Scientist: The target is a CooT family nickel-binding protein from Erysipelotrichaceae: MCLSTVYRNARLPENIVMKNVMRMEVRGGKLIFTDLMDRKLAVDGVLDSCDLSDSWILIRTKAEDAEGEKKNG

The starting antibody Fv, with heavy chain (HC) and light chain (LC) each numbered sequentially, is: VH: EVQLQQSGPELVKPGASVKMSCKASGYTFTKYYTHWVKQKPGQGLEWIGYIEPEDGETKYNEKFKGKATLTSDKSSSTAYMELSSLTSEDSAVYYCARGSSMAYWGQGTLVTVSA VL: DIVMTQSPATLSVTPGDRVSLSCRASQSDIGPIHWYRQKSHESPRLLIKYTFQLQSGIPSRFSGSGSGSDFTLSINSVEPEDVGVYYCQNEEDGRATFGSGTKLEIK

Colleague: All structures and binding outcomes here are computed predictions, not measurements.

Scientist: Is LC Gln53Ile with LC Glu91His a favourable change?

Colleague: No, it is predicted to be very unfavourable. Gln53 in CDR-L2 hydrogen-bonds to the backbone of target Ile16 and Val17, whereas isoleucine can only rest against them. Glu91 in CDR-L3 trades a salt bridge with target Arg8 for a histidine hydrogen bond to target Glu64. The binder shifts and gains CDR-H1 contacts, which apparently cannot compensate.

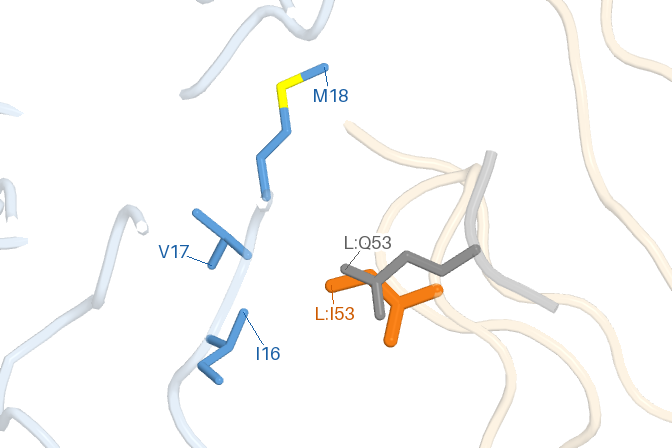
LC Gln53Ile beside target Ile16, Val17 and Met18, with the old side chain gray, the new one orange and target residues blue. In every panel, a dashed line is a polar contact in that particular model; the discussion ignores those that don't recur across predictions.

Scientist: Does HC Ser101Thr reduce affinity?

Colleague: No, predicted affinity rises, and this variant becomes the template. Neither side chain keeps a steady contact with the target from this CDR-H3 position. The pose moves, so the added methyl may act through the loop's shape, but the contacts don't explain the gain.

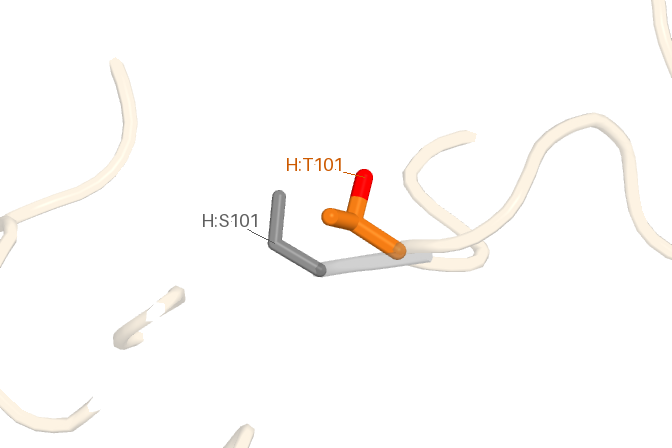
HC Ser101Thr, with no target residue near enough to draw.

Scientist: The LC Gln53Trp variant and the template bind about equally. True or false?

Colleague: False; predicted binding is far worse. In the template, glutamine hydrogen-bonds to the backbone of target Ile16. Tryptophan instead lies against target Ile16 and Lys19, and the pose changes. This exposed backbone seems to need a well-placed polar partner more than extra hydrophobic surface.

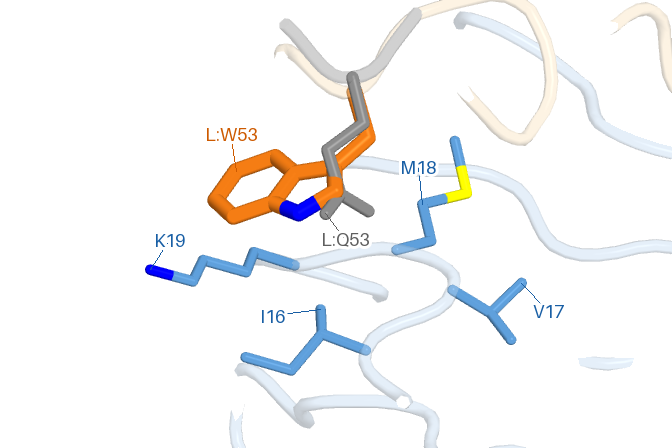
LC Gln53Trp beside target Ile16, Val17, Met18 and Lys19.

Scientist: Would LC Glu91Leu with LC Gly94Ser help?

Colleague: No, the prediction is much poorer. Leucine gives up the salt bridge to target Arg8 and finds no lasting partner. Serine only grazes target Lys62 and Ala63, much as glycine grazed Ala63. LC Glu92 now leans on target Asp44, but LC Asp93 loses its backbone hydrogen bond there. I suspect the missing charge, though replacing glycine could also strain CDR-L3.

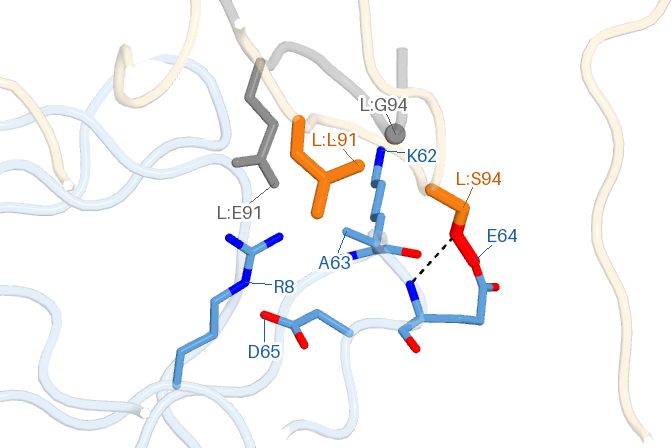
LC Gly94Ser and LC Glu91Leu near target Arg8, Lys62, Ala63, Glu64 and Asp65.

Scientist: Do HC Tyr50Lys and LC Phe52Leu weaken binding?

Colleague: Yes, severely in the prediction, which no longer places the binder reliably. HC Tyr50 in CDR-H2 has no stable target contact, while Phe52 in CDR-L2 sits against target Met18, Arg39, Lys40 and Leu41. Leucine may cover that patch less well than a flat ring, but the new lysine could also be responsible.

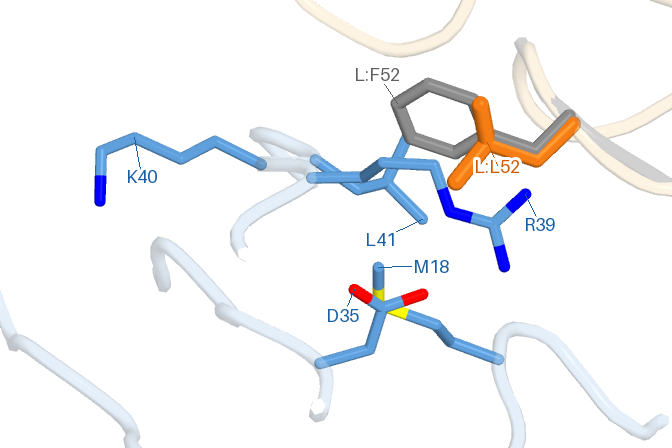
LC Phe52Leu near target Met18, Asp35, Arg39, Lys40 and Leu41.

Scientist: Suppose I claim that LC Gly31Arg with LC Lys49Asn matches the template.

Colleague: False; it is expected to bind worse. Framework Lys49 hydrogen-bonds to the backbone of target Glu14, while the shorter asparagine only skims Glu14 and Ile16. Arginine in CDR-L1 brushes target Ala42, hardly different from glycine. The binder moves, bringing LC Ile30 onto target Lys40 and Ala42 but breaking the hydrogen bonds from HC Tyr32 to target Glu14 and LC Gln53 to target Ile16. Those losses may outweigh the gain.

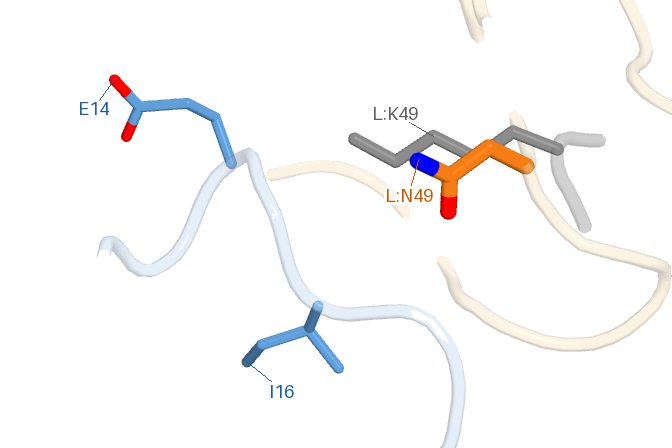
LC Lys49Asn beside target Glu14 and Ile16.

Scientist: Is HC Tyr32Phe with LC Phe52Trp favourable?

Colleague: No, it is strongly unfavourable as modelled. Tyr32 in CDR-H1 hydrogen-bonds to target Glu14 and touches Glu67; lacking the hydroxyl, phenylalanine just rests on Glu14. Tryptophan retains target Met18, Arg39 and Leu41 but loses Lys40. The pose shifts, and LC Gln53 lets go of the target Ile16 backbone. The larger ring may displace its neighbour, although I can't separate the two substitutions.

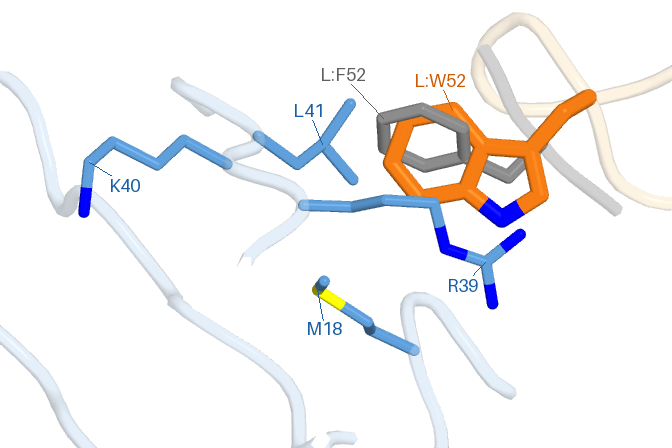
LC Phe52Trp beside target Met18, Arg39, Lys40 and Leu41.

Scientist: Does LC Gly31Lys with LC Gln53Trp lower affinity?

Colleague: Yes, predicted affinity falls sharply, and the pose is too uncertain to read new contacts. Gly31 lies lightly against target Lys30 and Ala42, so lysine might meet a like charge. But Gln53Trp, which removes the bond to the target Ile16 backbone, is very damaging alone and could suffice.

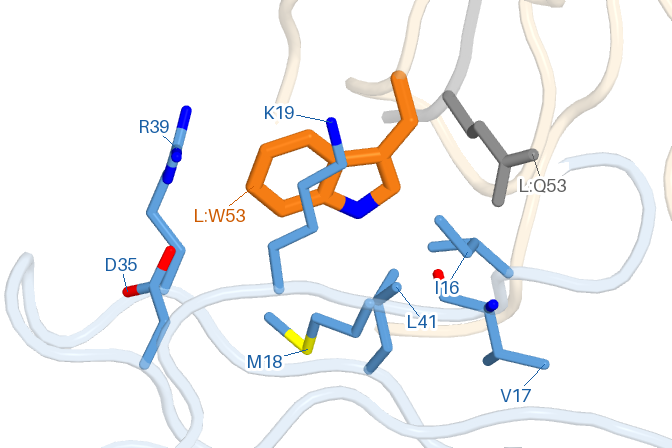
LC Gln53Trp near target Ile16, Val17, Met18, Lys19, Asp35, Arg39 and Leu41.

Scientist: HC Lys31Leu with LC Asp93Tyr binds about as well as the template. True or false?

Colleague: True, by prediction, so the template stays. Leucine drops the CDR-H1 lysine's hydrogen bond to the backbone of target Gly68. Tyrosine in CDR-L3 keeps the hydrogen bond to target Asp44, which comes from the binder's backbone, and adds packing there. Either both changes matter little or they cancel.

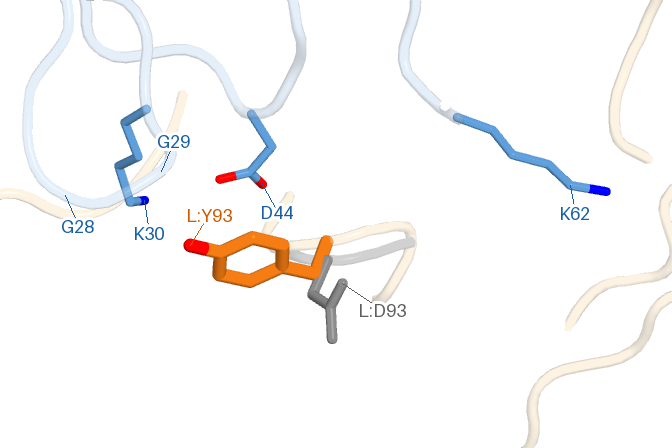
LC Asp93Tyr near target Gly28, Gly29, Lys30, Asp44 and Lys62.

Scientist: Is HC Lys31Arg beneficial?

Colleague: It is predicted to be neutral. Arginine retains the positive charge but loses the bond to target Gly68 and merely grazes target Ala66. That bond, in a loop near the target's end, probably contributes little.

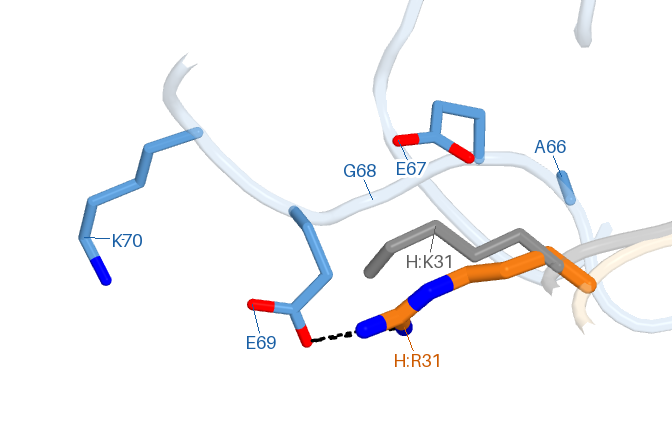
HC Lys31Arg near target Ala66, Glu67, Gly68, Glu69 and Lys70.

Scientist: Do HC Tyr33Phe and HC Gly99Ala cost affinity?

Colleague: No, computed affinity stays about level. Tyr33 in CDR-H1 lies against target Ala63 and Glu64 and hydrogen-bonds to the Glu64 backbone, while phenylalanine holds no steady contact. Position 99 in CDR-H3 has none before or after. The tyrosine's interactions look dispensable, unless alanine compensates indirectly.

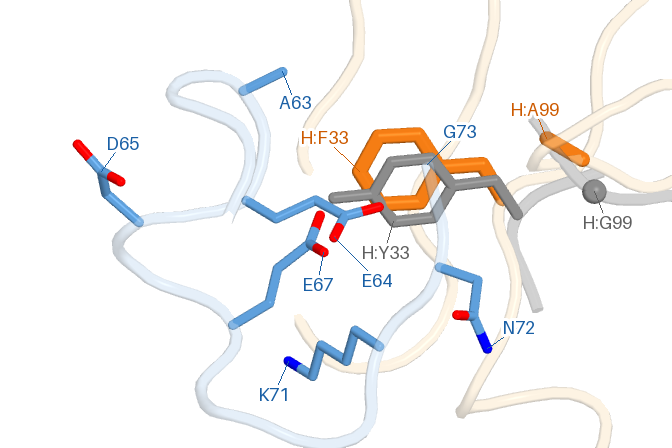
HC Tyr33Phe and HC Gly99Ala with target Ala63, Glu64, Asp65, Glu67, Lys71, Asn72 and Gly73.

Scientist: My claim is that HC Ser100Pro with LC Pro32Leu ties with the template.

Colleague: True, the predictions are about equal. In CDR-H3, serine's faint contact with target Arg8 and Glu64 becomes proline packing against Arg8. In CDR-L1, proline only skims target Leu41, Ala42 and Val43, whereas leucine settles onto Leu41 and Val43. However, the pose shifts and LC Phe52 loses target Leu41, perhaps offsetting the gains.

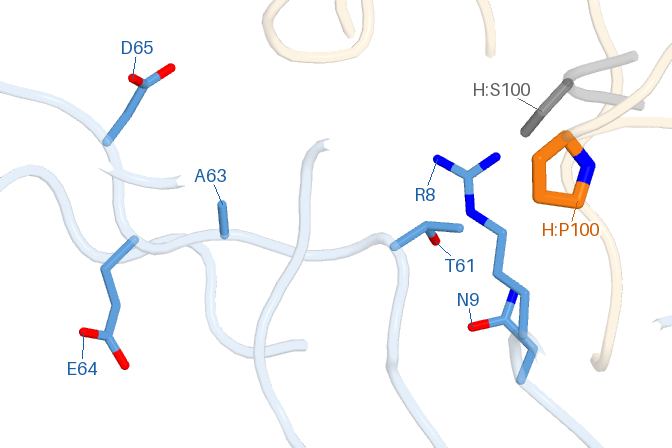
HC Ser100Pro near target Arg8, Asn9, Thr61, Ala63, Glu64 and Asp65.

Scientist: Is HC Tyr32Asn with LC Glu91Trp an improvement?

Colleague: No, predicted binding is far weaker. Asparagine loses tyrosine's hydrogen bond to target Glu14 and only brushes Asp65 through Glu67. Tryptophan abandons the salt bridge with target Arg8 and scarcely reaches Ala63 and Glu64. HC Tyr33 and Ser100 gain some packing, apparently too little. Every variant replacing Glu91 so far fares badly, which suggests its charge matters, though each carries a second substitution.

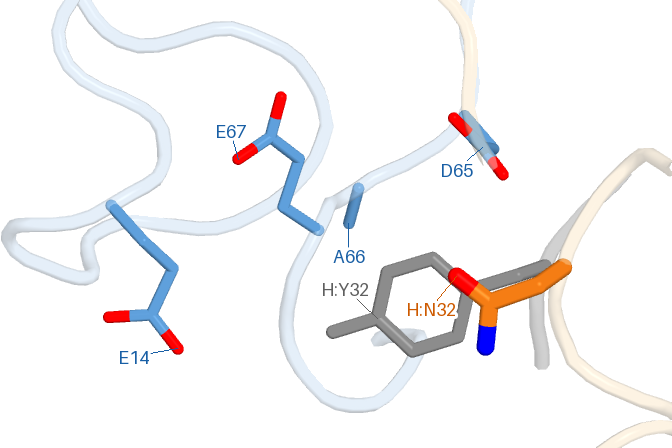
HC Tyr32Asn near target Glu14, Asp65, Ala66 and Glu67.

Scientist: Does LC Lys49Asn alone reduce affinity?

Colleague: Yes, it lowers predicted affinity. The bond to the target Glu14 backbone disappears, and asparagine makes no steady contact, probably being too short. HC Ser100 gains a backbone hydrogen bond to target Glu64 and LC Tyr50 meets target Leu41, without making up the loss. This substitution could therefore account for the earlier decline with LC Gly31Arg.

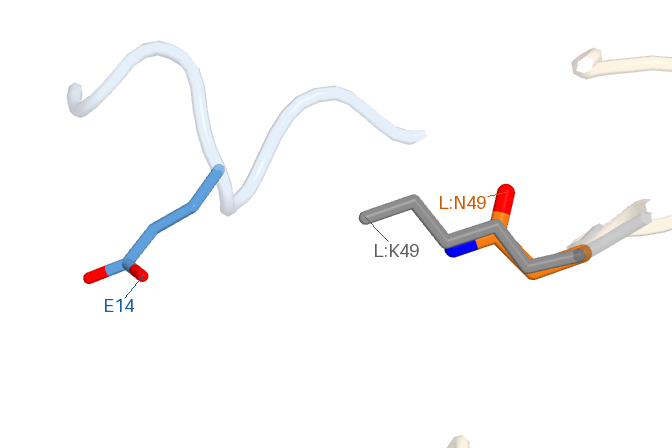
LC Lys49Asn near target Glu14.

Scientist: HC Tyr33Leu with LC Pro32Phe binds about like the template. True or false?

Colleague: False; it is predicted to bind better and becomes the template. Phenylalanine replaces proline's glancing contacts with packing against target Arg8, Val17, Leu41 and Val43. Leucine still lies on target Ala63 and Glu64, exchanging tyrosine's bond to Glu64 for one from its own backbone to Asp65. HC Tyr32 also settles on target Asp65 and LC Glu92 on target Asp44, although HC Lys59 approaches the like-charged target Lys62. The ring plausibly covers a largely hydrophobic patch more fully than leucine does at LC 32, but credit can't be assigned to either substitution alone.

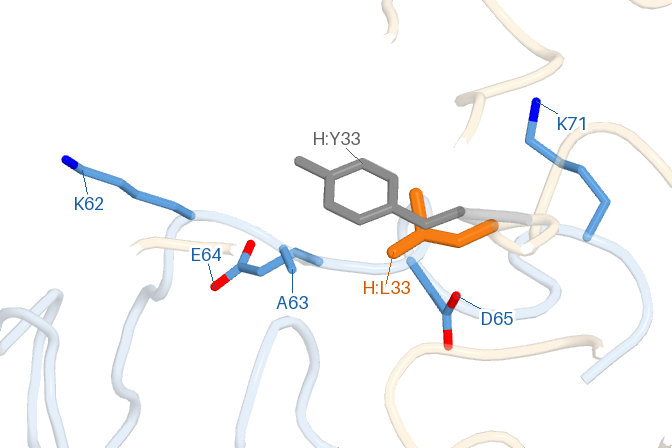
HC Tyr33Leu near target Lys62, Ala63, Glu64, Asp65 and Lys71.

Scientist: Which design is best overall?

Colleague: The one carrying HC Ser101Thr, HC Tyr33Leu and LC Pro32Phe, whose interface is confidently modelled and whose predicted binding is far better than the starting Fv's: VH: EVQLQQSGPELVKPGASVKMSCKASGYTFTKYLTHWVKQKPGQGLEWIGYIEPEDGETKYNEKFKGKATLTSDKSSSTAYMELSSLTSEDSAVYYCARGSTMAYWGQGTLVTVSA VL: DIVMTQSPATLSVTPGDRVSLSCRASQSDIGFIHWYRQKSHESPRLLIKYTFQLQSGIPSRFSGSGSGSDFTLSINSVEPEDVGVYYCQNEEDGRATFGSGTKLEIK

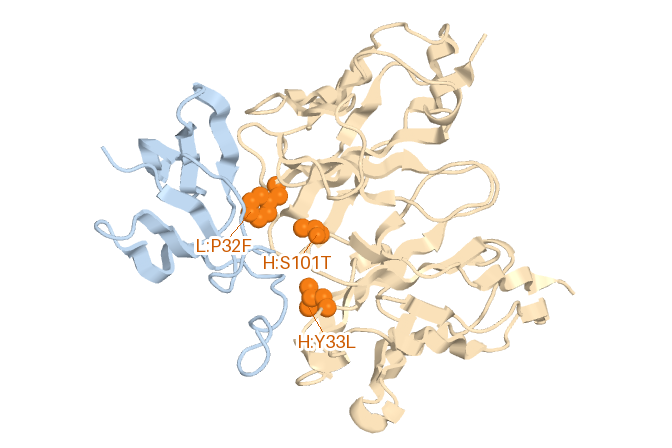
The final complex, with the target pale blue, the binder pale orange and side chains differing from the start as orange spheres.

Scientist: So what does this target want from a binder?

Colleague: The predictions favour LC aromatic rings over its hydrophobic surface: Phe32 and Tyr50 at target Arg8 and Val17, and Phe52 along target Met18 and Arg39 through Leu41. Around them they favour polar partners: LC Gln53 for the target Ile16 backbone, and acidic LC Glu91 and Glu92 for target Arg8 and Lys30. On the HC, they favour Thr101, apparently indirectly, while Leu33 and Tyr32 lie along the target loop from Ala63 to Asp65. HC 31 and LC 93 seem tolerant, and both bond through their backbones in the final model.

The clearest substitutions to avoid are LC Gln53Trp and LC Lys49Asn, each predicted to hurt alone, although Lys49's bond to target Glu14 is not seen in the final model. The predictions also discourage removing the charge at LC 91, resizing LC Phe52 or replacing HC Tyr32, though that evidence comes only from paired substitutions. Added packing looks most promising where it leaves the key polar contacts intact.